The target is a conserved phage C-terminal domain-containing protein from Staphylococcus simulans.

Target sequence: MEQENYFYDESEKYARHFVKAYNDLIRSNMTNSELRLYLYFKTYGQTSGKIFPSFKTINKEIGFAPATTTKAIKGLMTKGYLKVEKEKTQRGLRNNYFLLDPYYSKLKDKTENSKEETKTQIPYKKIIDYLNEKTGKNYSHKTQSHRNFIQARFNEGHTLDDFKYVIDVKVYDWSDSAAMKTYLQPKTLFNSTNFDKYKNETFEDVQARKERMSGRNAKGKVTTVQEDESKWANIDLDKIL

Starting minibinder: EHITLNASSYPDEDLIAALNLDFLLVNDDGDDLIVYALNEITDTVYELTFDTQESMEEFVEEYEKYQKEEEEEEEQ

Folding the sequences together gives this model.
């Protein structure tokens, strides 16, 4: 009775076409529309090949509204899965699509790390504005020294999010100390040694250290050392503990 | 949301500056003179209609020039 549920009787087995999708593509941060559109473009052959269905054709074949298609195309471009170029033909402008895979971009970046960030812009202003906002200070993003530290960290492969994290964790660590808050400055936070150290500090470790300093009144097992380390860290920021 | 505008009713430069467009696509089937454009900040898709193919192509060219000039200024 259940033998008739098998699909072995498919008369189209020689005519059916298919596309392959890597597991990380399916598990990616694509939206449903973006994933469907990406797979649709893959039906046009190799991912490196030129793809140019008209906008009307896309919408008709996969059932998208124009706004859905427009947003999905931009989303794929932003996420590094798609490149779009406009080409002038004898019949007018057309959209050309190129499938990309950020996985391969990641592998390539490991071998050419120092060049990827410099092709467009380093967000000096965003970084300095964030520091100023969190500290109440007024550093200039145009100061060459500040720019040099920021540029060097970007050349090493660090990101805007890394800068924000370092600022956040050290603002949490130092803002309530009159002595230490003076060191919330670009040359301290963004130099090579300190940046790497602070990027790897966790809020849990910082919080535990701050609570232990509060609790030294109860025990004293590190009372003088913790106070001295606080003064020492203020004085000896160049030395690693 | 979705907004339909007759783009030929405005100077290209003024429209491009006012809408703050992040991206555009041509409706490239040849029958309709439409550009679909996106402002990501407001999450607005514009359906820009044109009176002639010439005016549509001029708009796209002006947009690409505007984007190139913005990139050059940010590098300064």
């Amino acid at each position: 009775m259940e033998q008739e549920n098998y699909f072995y009787d498919e008369s189209e087995k020689y005519a059916r076409h298919f596309v392959k999708a890597y597991n990380d593509l399916i598990r990616s941060n694509m939206t449903n529309s973006e994933l469907r559109l990406y797979l649709y473009f893959k039906t046009y052959g190799q991912t490196s090949g030129k793809i140019f269905p008209s906008f009307k054709t896309i919408n008709k074949e996969i059932g998208f509204a124009p706004a859905t298609t427009t947003k999905a195309i931009k989303g794929l471009m932003t996420k590094g899965y798609l490149k779009v170029e406009k080409e002038k033909t004898q019949r007018g402008l057309r959209n050309n699509y190129f499938l990309l895979d950020p996985y391969y971009s990641k592998l390539k970046d490991k071998t050419e790390n120092s060049k990827e960030e410099t092709k467009t812009q380093i967000p000096y202003k965003k970084i300095i504005d964030y520091l100023n906002e969190k500290t109440g200070k007024n550093y200039s993003h145009k100061t060459q020294s500040h720019r040099n530290f920021i540029q060097a960290r970007f050349n090493e492969g660090h990101t805007l999010d890394d800068f924000k994290y370092v600022i956040d964790v050290k603002v949490y660590d130092w803002s309530d100390s009159a002595a230490m808050k003076t060191y919330l400055q670009p040359k301290t936070l963004f130099n090579s040694t300190n940046f790497d150290k602070y990027k790897n500090e966790t809020f849990e470790d910082v919080q535990a250290r701050k609570e232990r300093m509060s609790g030294r009144n109860a025990k004293g097992k590190v009372t003088t050392v913790q106070e001295d380390e606080s003064k020492w860290a203020n004085i000896d920021l160049d030395k690693i503990l | 949301e979705h907004i339909t505008l007759n783009a030929s009713s405005y100077p290209d430069e003024d429209l491009i500056a006012a809408l703050n467009l992040d991206f555009l696509l041509v409706n490239d089937d040849g029958d309709d003179l439409i550009v679909y454009a996106l402002n990501e900040i407001t999450d607005t898709v514009y359906e820009l209609t044109f009176d002639t193919q010439e005016s549509m192509e001029e708009f796209v060219e002006e947009y690409e020039k505007y984007q190139k000039e913005e990139e050059e200024e940010e590098e300064q």

Every structure and outcome below is a prediction, presumably a sensible one, and none has been measured.

## Trial 1: L25V and E74N

Problem: In the starting design, our first reference, binder strand residue L25 rests against target F55 and I73, while helical E74 has no lasting contact. What do L25V and E74N do?

Solution: The pair is predicted to be tolerated, without a gain, so the reference stays. The binder shifts, and V25 keeps target F55 while trading I73 for N95. N74 remains free. A smaller hydrophobic side chain seems adequate here.

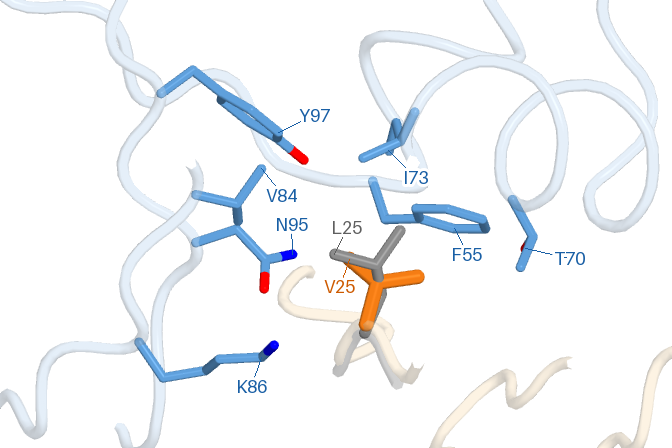
L25V, with the old side chain gray, the new one orange, and target residues including F55, I73 and N95 blue. The close-ups each come from a single predicted structure, whose polar contacts are dashed; the description keeps to bonds found in a majority of the models.

## Trial 2: L25Q and D28S

Problem: Binder loop residue D28 touches target S54 and R94 and hydrogen-bonds to F55 and N95. What if D28S accompanies L25Q, beside target F55 and I73?

Solution: The predicted effect is strongly negative. Both new residues only graze the target, and binder D29 loses its salt bridge to target K56. Lost hydrophobic packing and lost hydrogen bonds may both contribute.

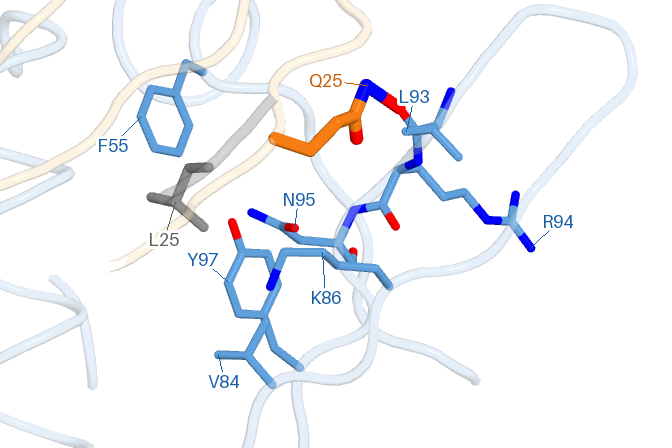
L25Q near target F55, K86 and N95.

## Trial 3: F23Y and E64D

Problem: Binder strand residue F23 nestles among target T70, I73, K74 and M77, and helical E64 brushes target K86. How do F23Y and E64D fare?

Solution: The variant scores below the reference. D64 gains a salt bridge to target K86, but Y23 loses target T70, and binder L24 and D28 lose hydrogen bonds involving the backbone. The added hydroxyl may fit poorly in this largely nonpolar patch.

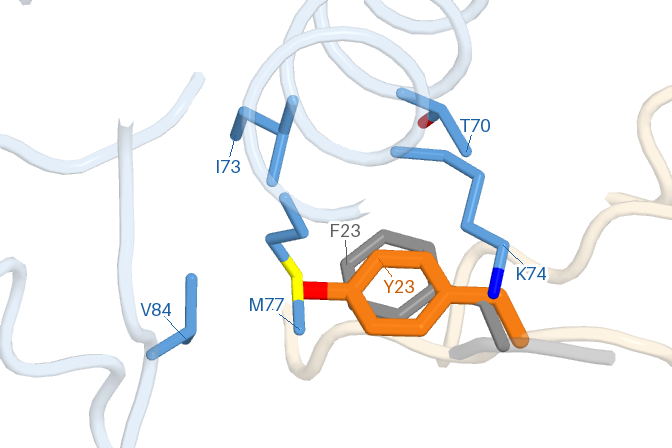
F23Y among target T70, I73, K74 and M77.

## Trial 4: Q53I and E64Q

Problem: On the binder's second helix, Q53 hydrogen-bonds to the backbone of target R91, and E64 grazes target K86. What follows from Q53I and E64Q?

Solution: They are expected to reduce affinity sharply. Both new residues make only glancing contact, the binder moves, and its D28 loses the hydrogen bonds to target F55 and N95. Isoleucine's side chain cannot hydrogen-bond, which may remove an anchor.

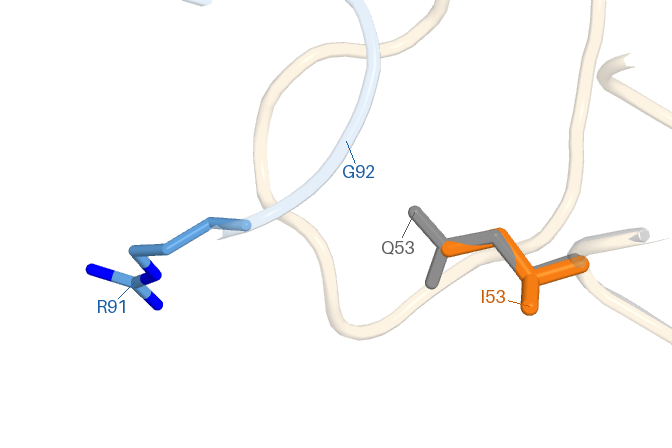
Q53I near target R91 and G92, with the old binder overlaid on the new pose.

## Trial 5: L24I and L25V

Problem: Binder strand residue L24 makes a backbone hydrogen bond to target K86, and its neighbour L25 meets target F55 and I73. What happens with L24I and L25V?

Solution: This design outperforms the reference in silico and replaces it. I24 keeps the hydrogen bond and now also leans on target K86, as does binder V60. V25 meets target F55 and T70. Beta-branched residues suit strands and may steady this one. Trial 1 showed no gain with L25V, which hints at a role for I24 without isolating it.

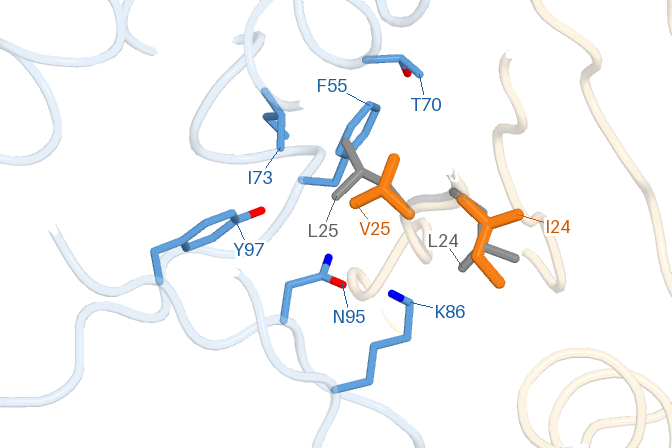
L24I and L25V near target F55, T70 and K86, with the old binder overlaid on the new pose.

## Trial 6: L19V and E40L

Problem: L19, in the binder's first helix, skims target Y183, and loop residue E40 lies against target K74. What is the effect of L19V with E40L?

Solution: The pair is predicted to be very damaging. L40 still touches target K74, while V19 has no stable contact. The contacts explain little, though removing a negative charge beside lysine or placing valine in a helix could be costly.

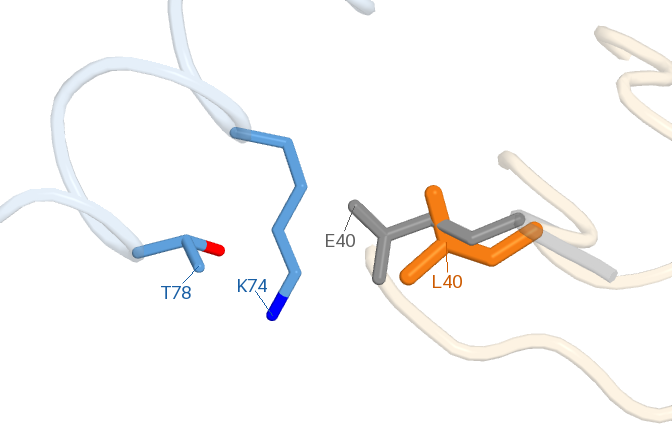
E40L beside target K74 and T78.

## Trial 7: D14N and N27D

Problem: Two binder loop residues make faint contacts, D14 with target K197 and N27 with target F55 and K56. How do D14N and N27D perform?

Solution: The predicted effect is positive, and both substitutions enter the reference. Binder D27 and D32 each gain a salt bridge to target K56, while N14 has no lasting contact. Charge pairing around that lysine is the likeliest explanation, although neither substitution is tested alone.

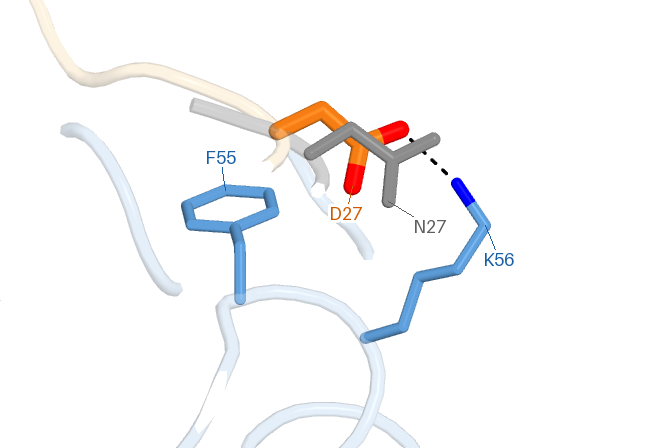
N27D beside target F55 and K56.

## Trial 8: V26E and Y36K

Problem: On the binder's strands, V26 touches target L93 and makes a backbone hydrogen bond to N95, while Y36 covers target F55, P66 and T70. What do V26E and Y36K bring?

Solution: The variant scores far below the reference. It cannot be placed reliably on the target, so its contacts are unknown. Charged groups probably suit these mostly hydrophobic surfaces poorly.

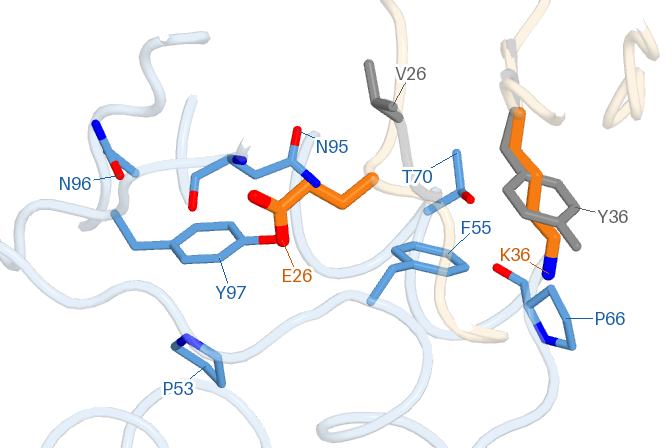
V26E and Y36K overlaid on the earlier pose, near target F55, P66, T70 and N95.

## Trial 9: V25K and L38I

Problem: Binder V25 now sits against target F55, T70 and N95, and strand residue L38 against target K71 and K74. What comes of V25K with L38I?

Solution: A large loss of affinity is expected, and again no dependable binding arrangement emerges. Burying lysine's charge beside target F55 is a plausible cause, but L38I may share the responsibility.

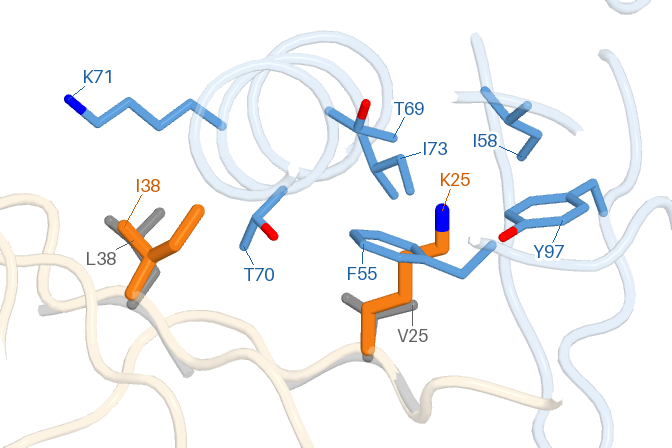
V25K and L38I overlaid on the earlier pose, near target F55, T70, K71 and I73.

## Trial 10: V26I and Y36E

Problem: Binder V26 contacts target L93 and N95, and the ring of binder Y36 meets target F55, P66 and T70. How do V26I and Y36E compare?

Solution: They underperform in silico. I26 adds contact with target K86, but E36 loses target P66. As the binder resettles, its I24 loses the hydrogen bond to target K86, and its D27 the salt bridge to target K56. The missing ring may have helped set the binder's position.

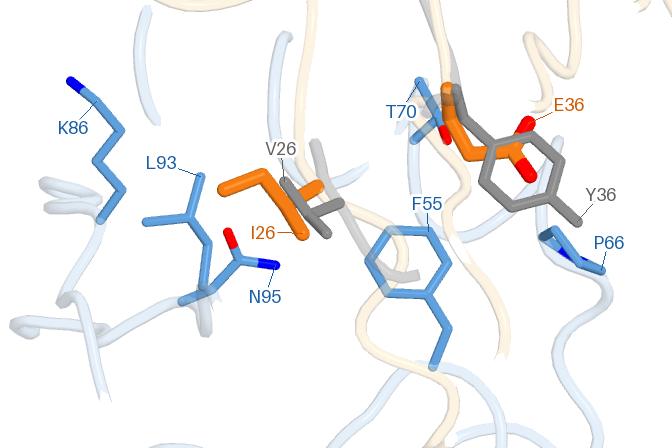
V26I and Y36E with target F55, P66, K86 and L93.

## Trial 11: Y36D and E64S

Problem: With binder Y36 spanning target F55, P66 and T70, and binder E64 just reaching target K86, what do Y36D and E64S change?

Solution: The predicted effect is strongly negative. D36 hydrogen-bonds to target T70 but leaves F55 and P66, and S64 holds no contact. Binder I24 and D27 lose the same bonds as in trial 10. A short acid seems a poor replacement for a broad aromatic surface.

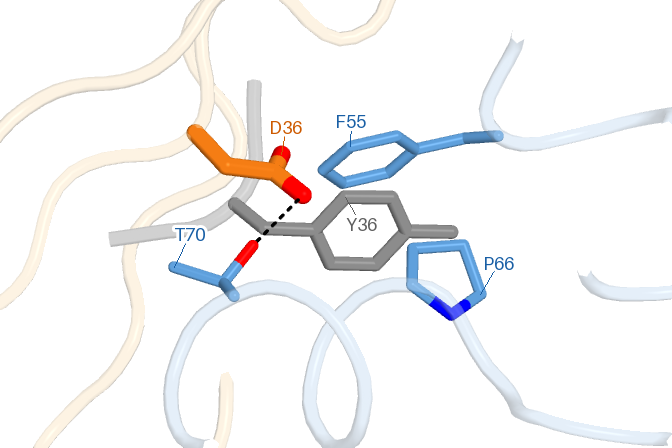
Y36D near target F55, P66 and T70.

## Trial 12: E72L and E75A

Problem: E72 and E75, near the end of the binder's second helix, lack persistent target contacts. What results from E72L and E75A?

Solution: The variant scores about level with the reference, which is retained. Neither new residue engages the target, which probably explains the indifference.

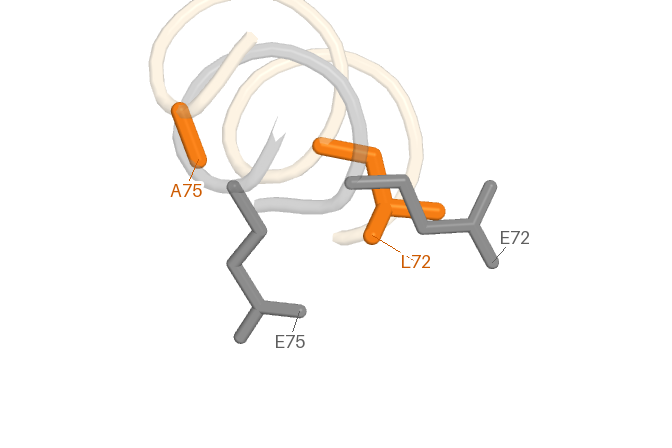
E72L and E75A, with the old binder overlaid on the new pose and no target residue close enough to draw.

## Trial 13: V26R and E72Q

Problem: Binder V26 adjoins target L93 and N95, while binder E72 has no regular partner on the target. How do V26R and E72Q fare?

Solution: They are predicted to be highly damaging. R26 keeps those contacts and Q72 stays free. Despite new polar contacts elsewhere, binder I24 and D27 again lose their bonds to target K86 and K56. Since position 72 tolerates a change in trial 12, the bulky, charged arginine is the likelier cause.

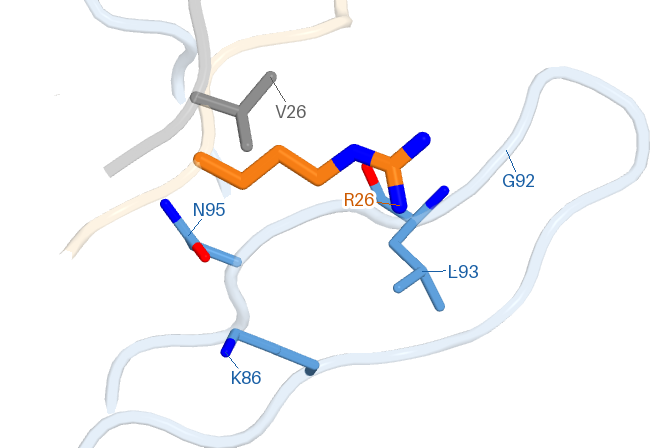
V26R among target K86, L93 and N95.

## Trial 14: V25I and E75L

Problem: Binder V25 touches target F55, T70 and N95, and binder E75 makes no stable contact. What do V25I and E75L do?

Solution: The pair is expected to enhance affinity, and this design becomes the reference. I25 keeps valine's contacts and also reaches target I73, while L75 remains unengaged. Isoleucine plausibly combines beta-branching with leucine's reach, though a contribution from E75L cannot be excluded.

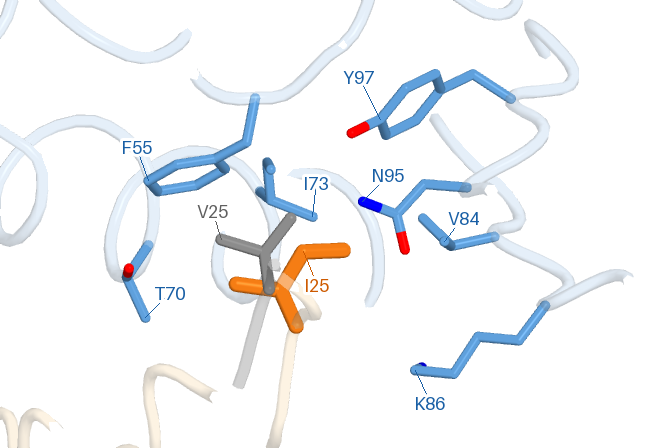
V25I among target F55, T70, I73 and N95.

## Trial 15: I25S and D27M

Problem: Binder I25 lies among target F55, T70, I73 and N95, and binder D27 pairs with target K56. What follows from I25S and D27M?

Solution: The variant underperforms by a wide margin in silico. S25 hydrogen-bonds to target N95 but loses T70 and I73, and binder D28 loses its bonds to N95. M27 touches target F55 and K56 without a salt bridge. Reduced packing and the missing charge probably both matter.

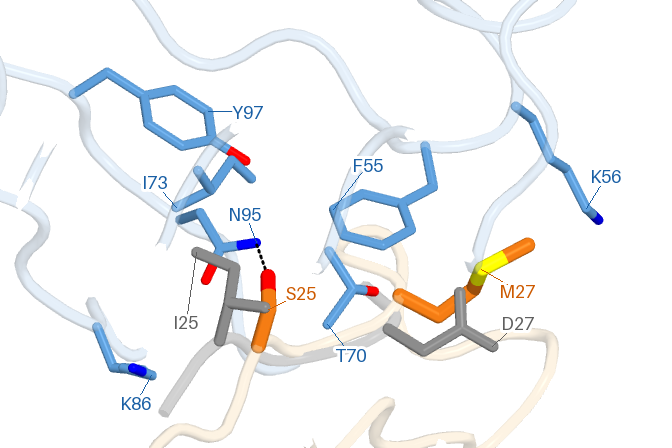
I25S and D27M near target F55, K56, I73 and N95.

## What this target wants

The best design comes from trial 14. It carries D14N, L24I, L25I, N27D and E75L, and scores far above the start.

Final sequence: EHITLNASSYPDENLIAALNLDFIIVDDDGDDLIVYALNEITDTVYELTFDTQESMEEFVEEYEKYQKEEEEEELQ

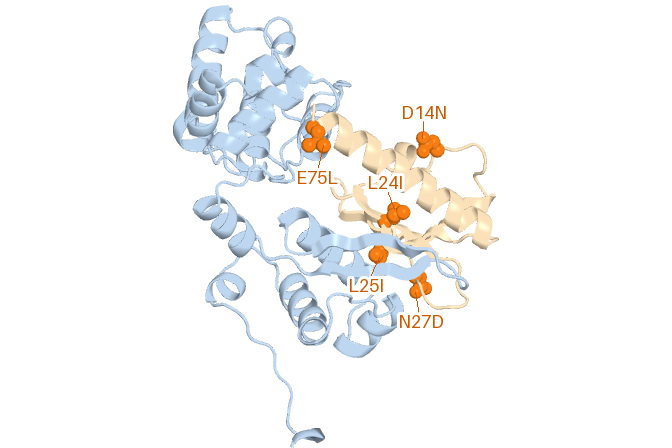
The final complex, with the target pale blue, the binder pale orange and side chains that differ from the start as orange spheres.

The predictions favor a hydrophobic binder strand, with phenylalanine at 23 and beta-branched residues at 24 to 26. It covers target F55, T70, I73, M77 and L93 and makes backbone hydrogen bonds to K86 and N95. They also favor an aromatic residue at binder position 36 against target F55 and P66, acids at 27 and 32 for target K56, and aspartate at 28 to hydrogen-bond with target F55 and N95.

Designs score lower with polar or charged residues at binder position 25, charges at 26 or 36, or tyrosine at 23. Hydrophobic replacements for binder D27, E40 and Q53 also look risky, whereas positions 72 and 75 appear permissive. Because every substitution comes paired with another, these single-position preferences remain inferences.